# Fitting a nanobody to a Chitinophaga protein, side chain by side chain

The starting design is a 114-residue nanobody that lies across several strands and loops of its target, a carboxypeptidase regulatory-like domain-containing protein from Chitinophaga. Every structure and effect on binding here comes from computation, with nothing measured in an experiment.

Target: MNRFLPFLLLFSLAGFAQQKSVYIINGREVDSAEMVGVKIKKIDVATGLRSTGMHERGGKRVLIVHLEDEQYNLFGIVTNERGKPIANAKVDTVQTDACGHFYLKGVKAGSRIMISRKGYADQFIDIYKRPDDLLTVQLRKK

Starting nanobody: QVQLVESGGGLVQAGGSLRLSCAASGSISKYLLMGWYRQAPGKQRELVAAISNGGSINYADSVKGRFTLSRDNAKNTVYLQMNSLKPEDTAVYYCNVEFGESYWGQGTQVTVSS

Folding the sequences together gives this model.
């Protein structure tokens, strides 16, 4: 059963009609599922802005999210599409080891990290919160 | 699936105080943002005070120093203590939660007479 839509209509007396939110962090849209666990300093409602093309999204409420000032240490692995580790992939300021692992210290909340390796398309990850698990990044051959 | 129940509105003379409460159906420590907006007749709904999941509290300039937002995680409730009330504080006050979607309470009327 879709518990968010029909369930909301049953509780109209306790709350108004549910309105979808579009979350913007550093100019990029963030899916609502990805917002779980994100530490927020404040939210501004976007008004009158056309520069992002996100002012109105089919009647959705557009919210500019400002993150708390946090930093994270990131552990992860870089693989190809078949799950094989990729050594010497550049992950921001460090490189993966022989087992494809990387450790990146002091990454600010809201940072975008580029992962690159010769012969592979660049990959990006956005860091909005402390990762629950080791990060897994897959690179695709060019 | 957030249910919000507001209480504490009413009629009060200028200079008086009111305390608004908003009880939520879920654990409020998990919400992205929870707080209060208000809307006076003929005006746009405006932020009054909100607390983020990071614990930061933001107030509208017009209420800073007079209103205090607090939360009780055990009761899943936020409170808005409104002191030194002015006629321009007259509005319907709405509890708001951000949790993937925007959720709103039914609104509670606050009327400040001179």

Numbering runs sequentially along each chain, without an antibody scheme. The nanobody's CDR1 rests against target Tyr23, Met35, Ile40 and Ile43. CDR2 hydrogen-bonds to the target backbone at Val38, Ile40 and Lys41. CDR3 follows target Gln18 to Tyr23, and its Glu98 forms a salt bridge with target Arg61.

Each variant is built from the best design so far and compared with it.

## 1. Positions 52 and 102

For valine in place of Ser52 and glycine in place of Ser102, predicted binding is far lower. No reliable complex emerges. The nanobody's Ser52 hydrogen-bonds to the backbone of target Ile40, and Ser102 to target Ser21 and Arg61. Both hydroxyls go, and glycine may also loosen CDR3, but the two effects cannot be separated.

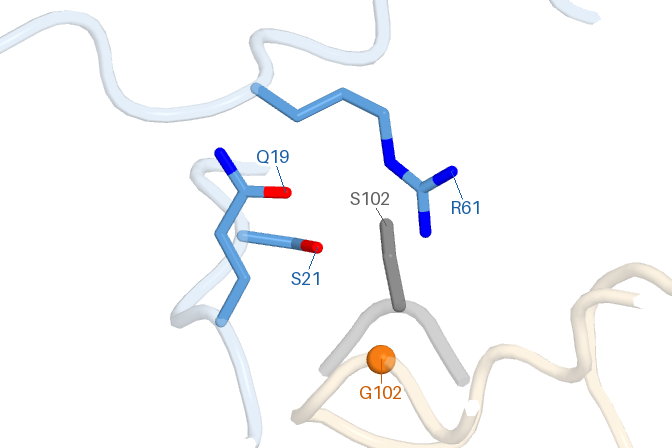
Glycine in place of Ser102 near target Gln19, Ser21 and Arg61, with the old side chain gray, the new residue orange and the target blue. Dashes in these pictures mark polar contacts in a single prediction; the text goes by what most predictions agree on, which may be fewer bonds.

## 2. Positions 58 and 101

With lysine in place of Asn58 and leucine in place of Glu101, modelled binding is much worse. The docking becomes uncertain. Lysine would bring positive charge beside target Lys41 and Lys42, where Asn58 sits, while leucine gives up Glu101's hydrogen bond to target Gln18. Either could be costly.

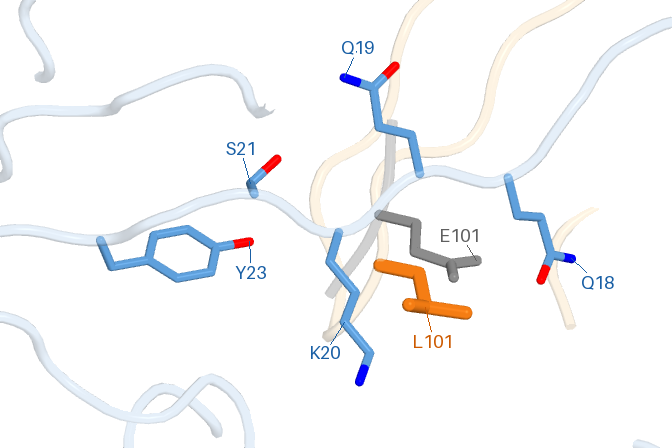
Leucine in place of Glu101, beside target Gln18, Gln19 and Lys20.

## 3. Position 54

Should leucine go in place of Gly54, recognition of the target is expected to deteriorate sharply. The nanobody finds no dependable placement. Gly54 only grazes target Ile40 and Glu68, so this CDR2 turn may need glycine's small size or its backbone freedom.

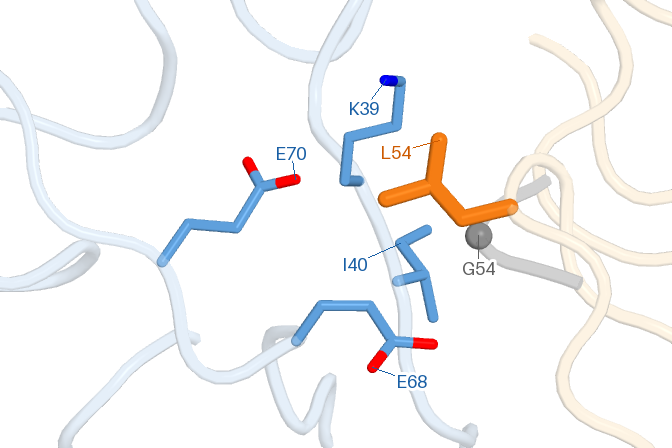
Leucine in place of Gly54, laid onto the earlier pose near target Lys39, Ile40 and Glu68.

## 4. Position 33

For isoleucine in place of Leu33, predicted binding is higher. Both side chains lean against target Ile43, but hydrogen bonds appear elsewhere: from nanobody Gln1 to target Gln18, Ser52 to the target's Lys41 backbone, and Trp104 to target Gln19. The different branching may subtly reseat the nanobody. This becomes the best design so far.

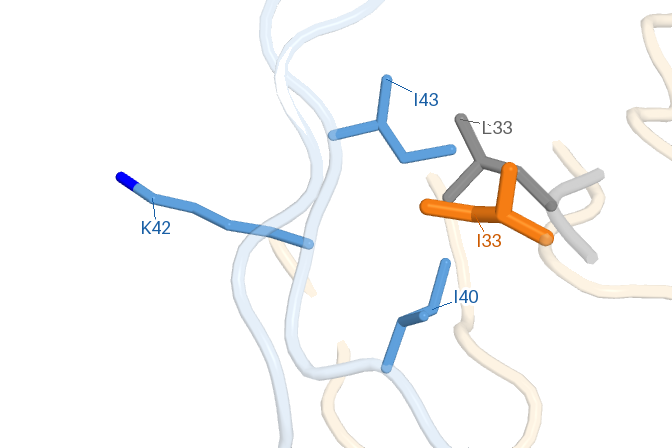
Isoleucine in place of Leu33, with target Ile40, Lys42 and Ile43.

## 5. Position 100

With isoleucine in place of Gly100, computed binding is far worse. Glycine's backbone hydrogen bond to target Tyr23 disappears, and isoleucine merely brushes target Tyr23, Ser32 and Val36. A branched side chain probably keeps CDR3 from approaching as closely.

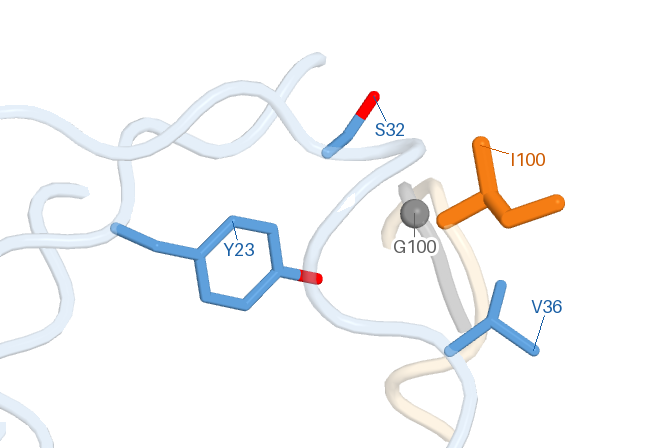
Isoleucine in place of Gly100, near target Tyr23, Ser32 and Val36.

## 6. Positions 32 and 52

Should the nanobody take histidine in place of Leu32 and lysine in place of Ser52, predicted recognition falls steeply. No convincing binding arrangement remains. Histidine is more polar than the leucine that meets target Tyr23, Met35 and Ile40. Lysine trades Ser52's bonds to the target backbone for a charge near target Lys41, so both changes are suspect.

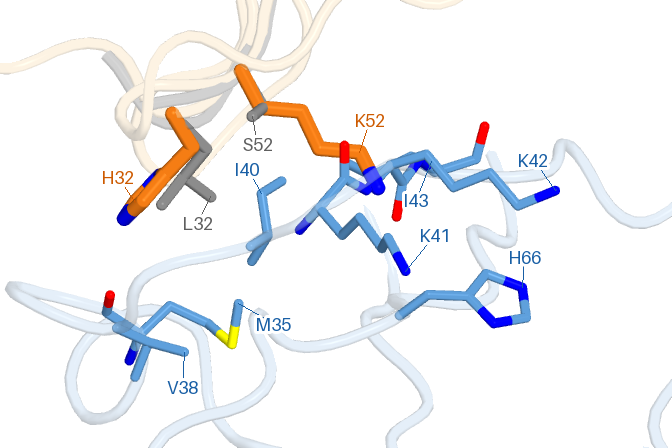
Histidine in place of Leu32 and lysine in place of Ser52, laid onto the earlier pose near target Met35, Ile40 and Lys41.

## 7. Positions 52 and 53

For leucine in place of Ser52 and glutamine in place of Asn53, modelled binding is higher. The pose shifts. Leucine gives up serine's hydrogen bonds and nestles against target Ile40, Lys42 and Ile43. Where asparagine bonded to the backbone of target Val38 and Ile40, the longer glutamine bonds to that of Met35, Gly37 and Val38, and its own backbone pairs with target Ile40. Nonpolar contact and longer reach may both help, and the pair is carried forward.

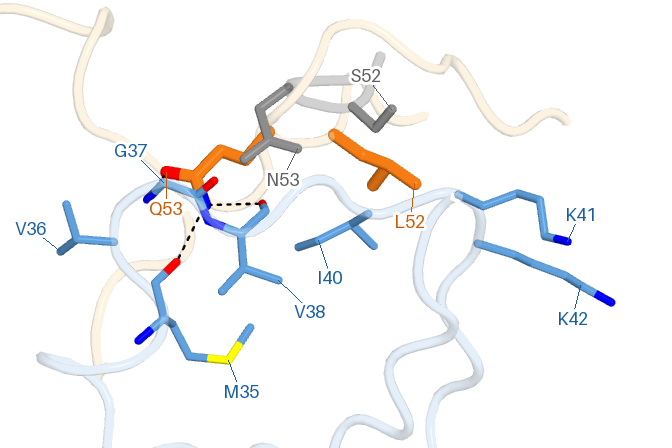
Leucine in place of Ser52 and glutamine in place of Asn53, along target Met35 to Lys42.

## 8. Positions 33 and 54

With valine in place of Ile33 and alanine in place of Gly54, expected binding is much worse. The complex cannot be modelled with confidence. Valine shortens the side chain facing target Ile43, and alanine adds a methyl to the turn near target Lys39. The result fits a need for glycine at 54 without isolating it.

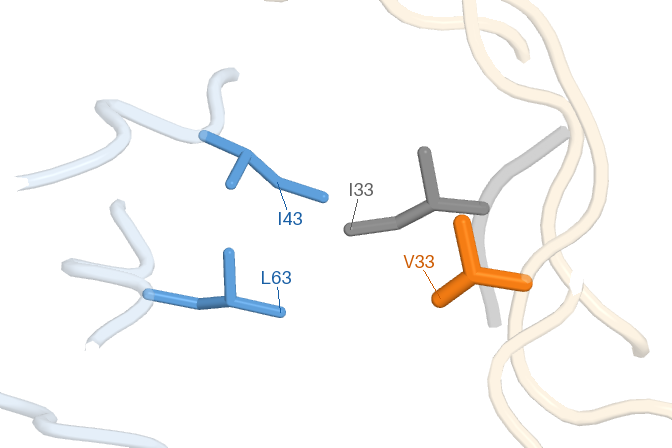
Valine in place of Ile33, near target Ile43 and Leu63.

## 9. Positions 32 and 52

Should phenylalanine go in place of Leu32 and threonine in place of Leu52, recognition is predicted to deteriorate greatly. Phenylalanine keeps leucine's contacts with target Tyr23 and Met35 and adds Ser32 and Val36. Threonine bonds to the target's Ile40 backbone but lets go of Lys42 and Ile43, and nanobody Gln53 loses its backbone pairing. The extra aromatic contact does not compensate, and the ring could itself disturb the fit.

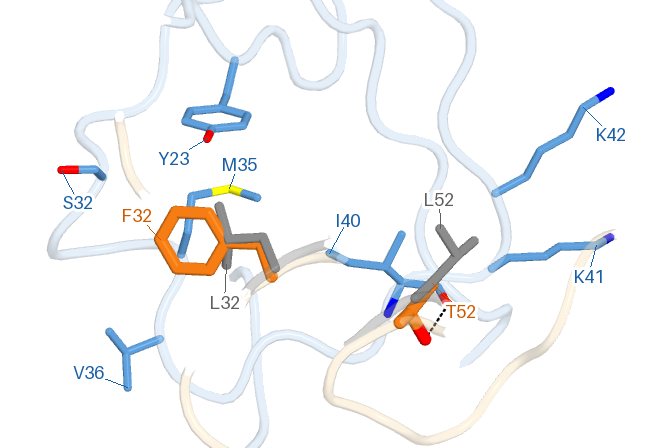
Phenylalanine in place of Leu32 and threonine in place of Leu52, with target Tyr23, Met35, Ile40 and Lys42.

## 10. Positions 52 and 98

For asparagine in place of Leu52 and aspartate in place of Glu98, computed binding is far lower. No pose is well supported. Asparagine puts an amide where leucine met target Ile40 and Ile43. Aspartate keeps the charge but may be too short to reach Glu98's partners, target Ser21, Tyr23 and Arg61.

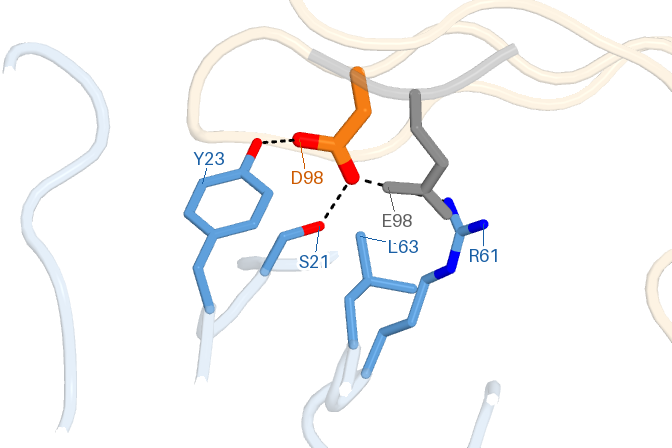
Aspartate in place of Glu98, among target Ser21, Tyr23, Arg61 and Leu63.

## 11. Position 56

With aspartate in place of Ser56, predicted binding is far worse. The nanobody's placement becomes unreliable. Serine touches target Lys41 and hydrogen-bonds to target Glu68, so aspartate probably turns a favorable pairing into repulsion between two acids.

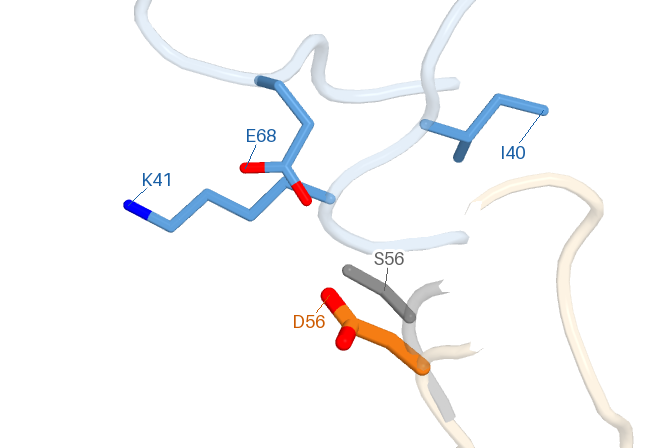
Aspartate in place of Ser56, near target Ile40, Lys41 and Glu68.

## 12. Positions 100 and 103

Should the nanobody take valine in place of Gly100 and proline in place of Tyr103, modelled recognition deteriorates severely. No credible complex is found. Gly100's backbone bonds to target Ser21 and Tyr23, and valine may obstruct it, as isoleucine seemed to. Tyr103 has no consistent target contact, though proline could distort CDR3.

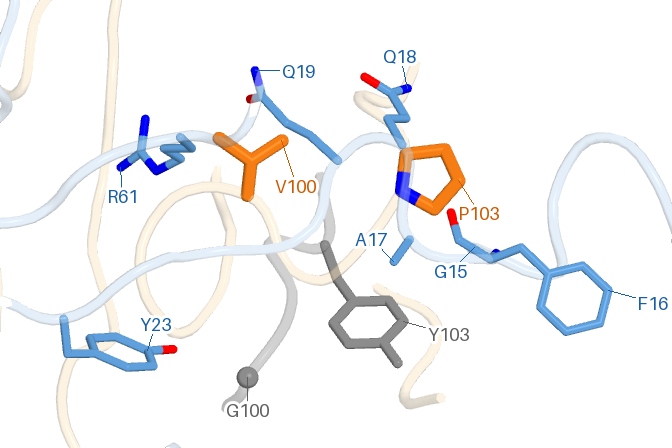
Valine in place of Gly100 and proline in place of Tyr103, laid onto the earlier pose near target Gln18, Gln19, Tyr23 and Arg61.

## 13. Positions 56 and 96

For leucine in place of Ser56 and leucine in place of Asn96, expected binding is lower. Leu56 touches target Lys41 and Glu68 but cannot make serine's hydrogen bond. Position 96 only skims target Arg61 with either side chain, yet framework Tyr37 and Trp104 lose their hold on that arginine. Losses at either site could matter.

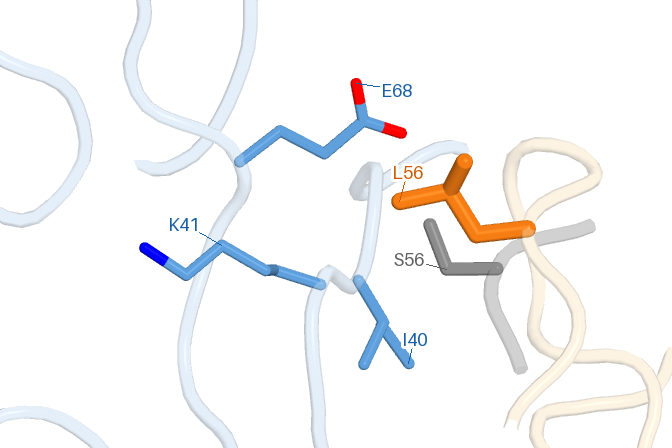
Leucine in place of Ser56, near target Ile40, Lys41 and Glu68.

## 14. Positions 58 and 102

With glutamine in place of Asn58 and isoleucine in place of Ser102, predicted binding is better. Glutamine drops the bond to the target's Lys41 backbone, keeps the one to Ile43, and rests against Lys42 and Ile43. Isoleucine preserves the backbone pairing with target Gln19 and exchanges a hydrogen bond to Arg61 for contact with Gln19, Lys20 and Arg61. The carbon stems of those polar residues probably offer a useful nonpolar surface. Although nanobody Glu101 loses a salt bridge to target Lys20, this becomes the best design so far, with the credit undivided between the two changes.

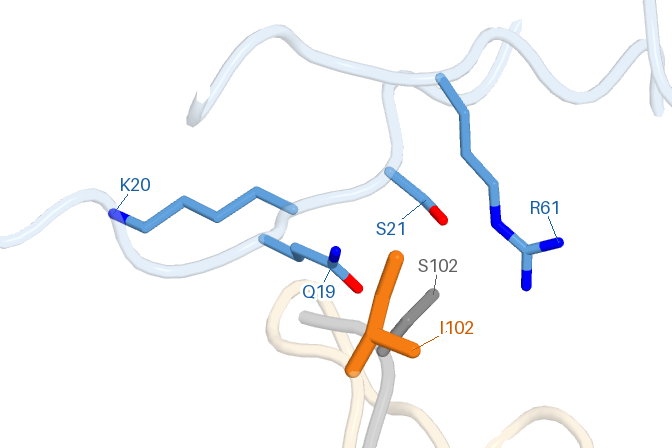
Isoleucine in place of Ser102, with target Gln19, Lys20, Ser21 and Arg61.

## 15. Position 32

Should isoleucine go in place of Leu32, recognition is expected to continue about unaltered. Both side chains meet target Tyr23 and Met35, which seem to accept either shape. Leucine stays.

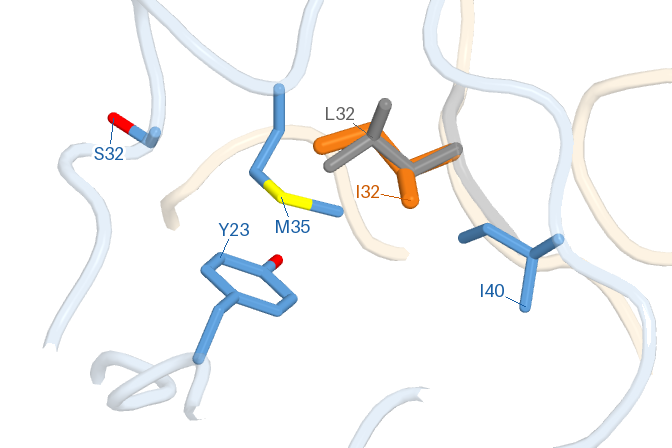
Isoleucine in place of Leu32, with target Tyr23, Ser32, Met35 and Ile40.

## 16. Position 53

For asparagine in place of Gln53, computed binding is far lower. Asparagine bonds to the backbone of target Val38 and Ile40, but no longer reaches Met35 or lies against Gly37 and Val38. Nanobody Gln58 and Phe99 also lose contacts. This lone reversal suggests that glutamine's extra length matters in the present pose.

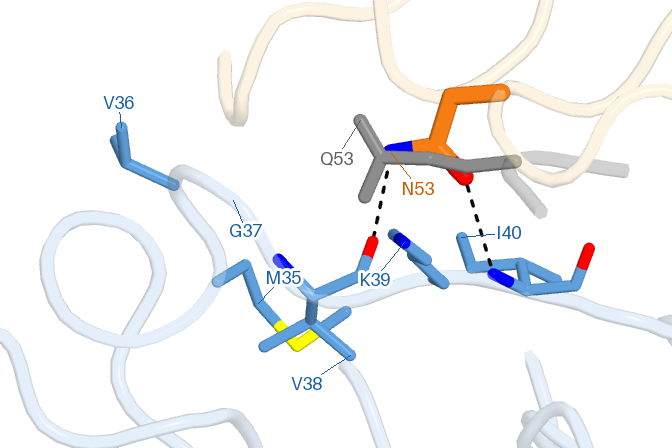
Asparagine in place of Gln53, along target Met35 to Ile40.

## The resulting design

The best design overall is variant 14, which carries Ile33, Leu52, Gln53, Gln58 and Ile102. Its interface is modelled confidently, and its predicted binding is far better than the starting design's.

Final nanobody: QVQLVESGGGLVQAGGSLRLSCAASGSISKYLIMGWYRQAPGKQRELVAAILQGGSIQYADSVKGRFTLSRDNAKNTVYLQMNSLKPEDTAVYYCNVEFGEIYWGQGTQVTVSS

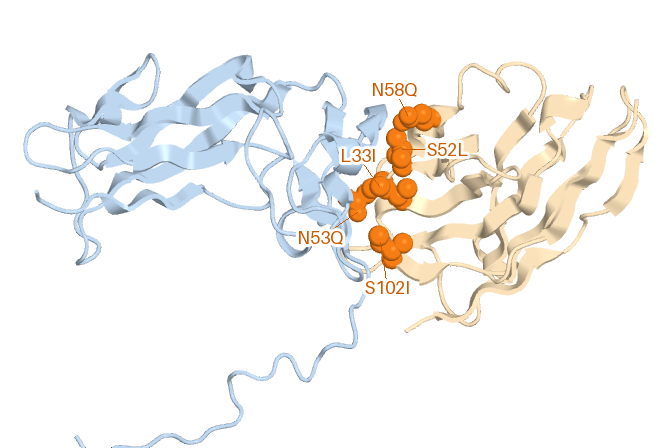
The whole final complex, with the target pale blue, the nanobody pale orange and the side chains that differ from the start as orange spheres.

## What this target wants

The predictions favor aliphatic side chains against the target's nonpolar patches: leucine or isoleucine at nanobody position 32 for target Tyr23 and Met35, isoleucine at 33 for Ile43, and leucine at 52 for Ile40 to Ile43. Isoleucine at 102 suits the stems of target Lys20 and Arg61. The support for Leu52, Gln58 and Ile102 comes only from paired changes.

Polar positions appear to need the right reach. The models favor glutamines at 53 and 58 for the target's exposed backbone, serine at 56 for target Glu68, and glutamate at 98 for target Ser21, Tyr23 and Arg61.

The clearest things to avoid are bulk at nanobody Gly54 or Gly100, an acid at 56, and a shorter amide at 53 alongside Leu52. Lysine at 52 or 58, near the target's own lysines, also looks unfavorable, though neither is tested alone.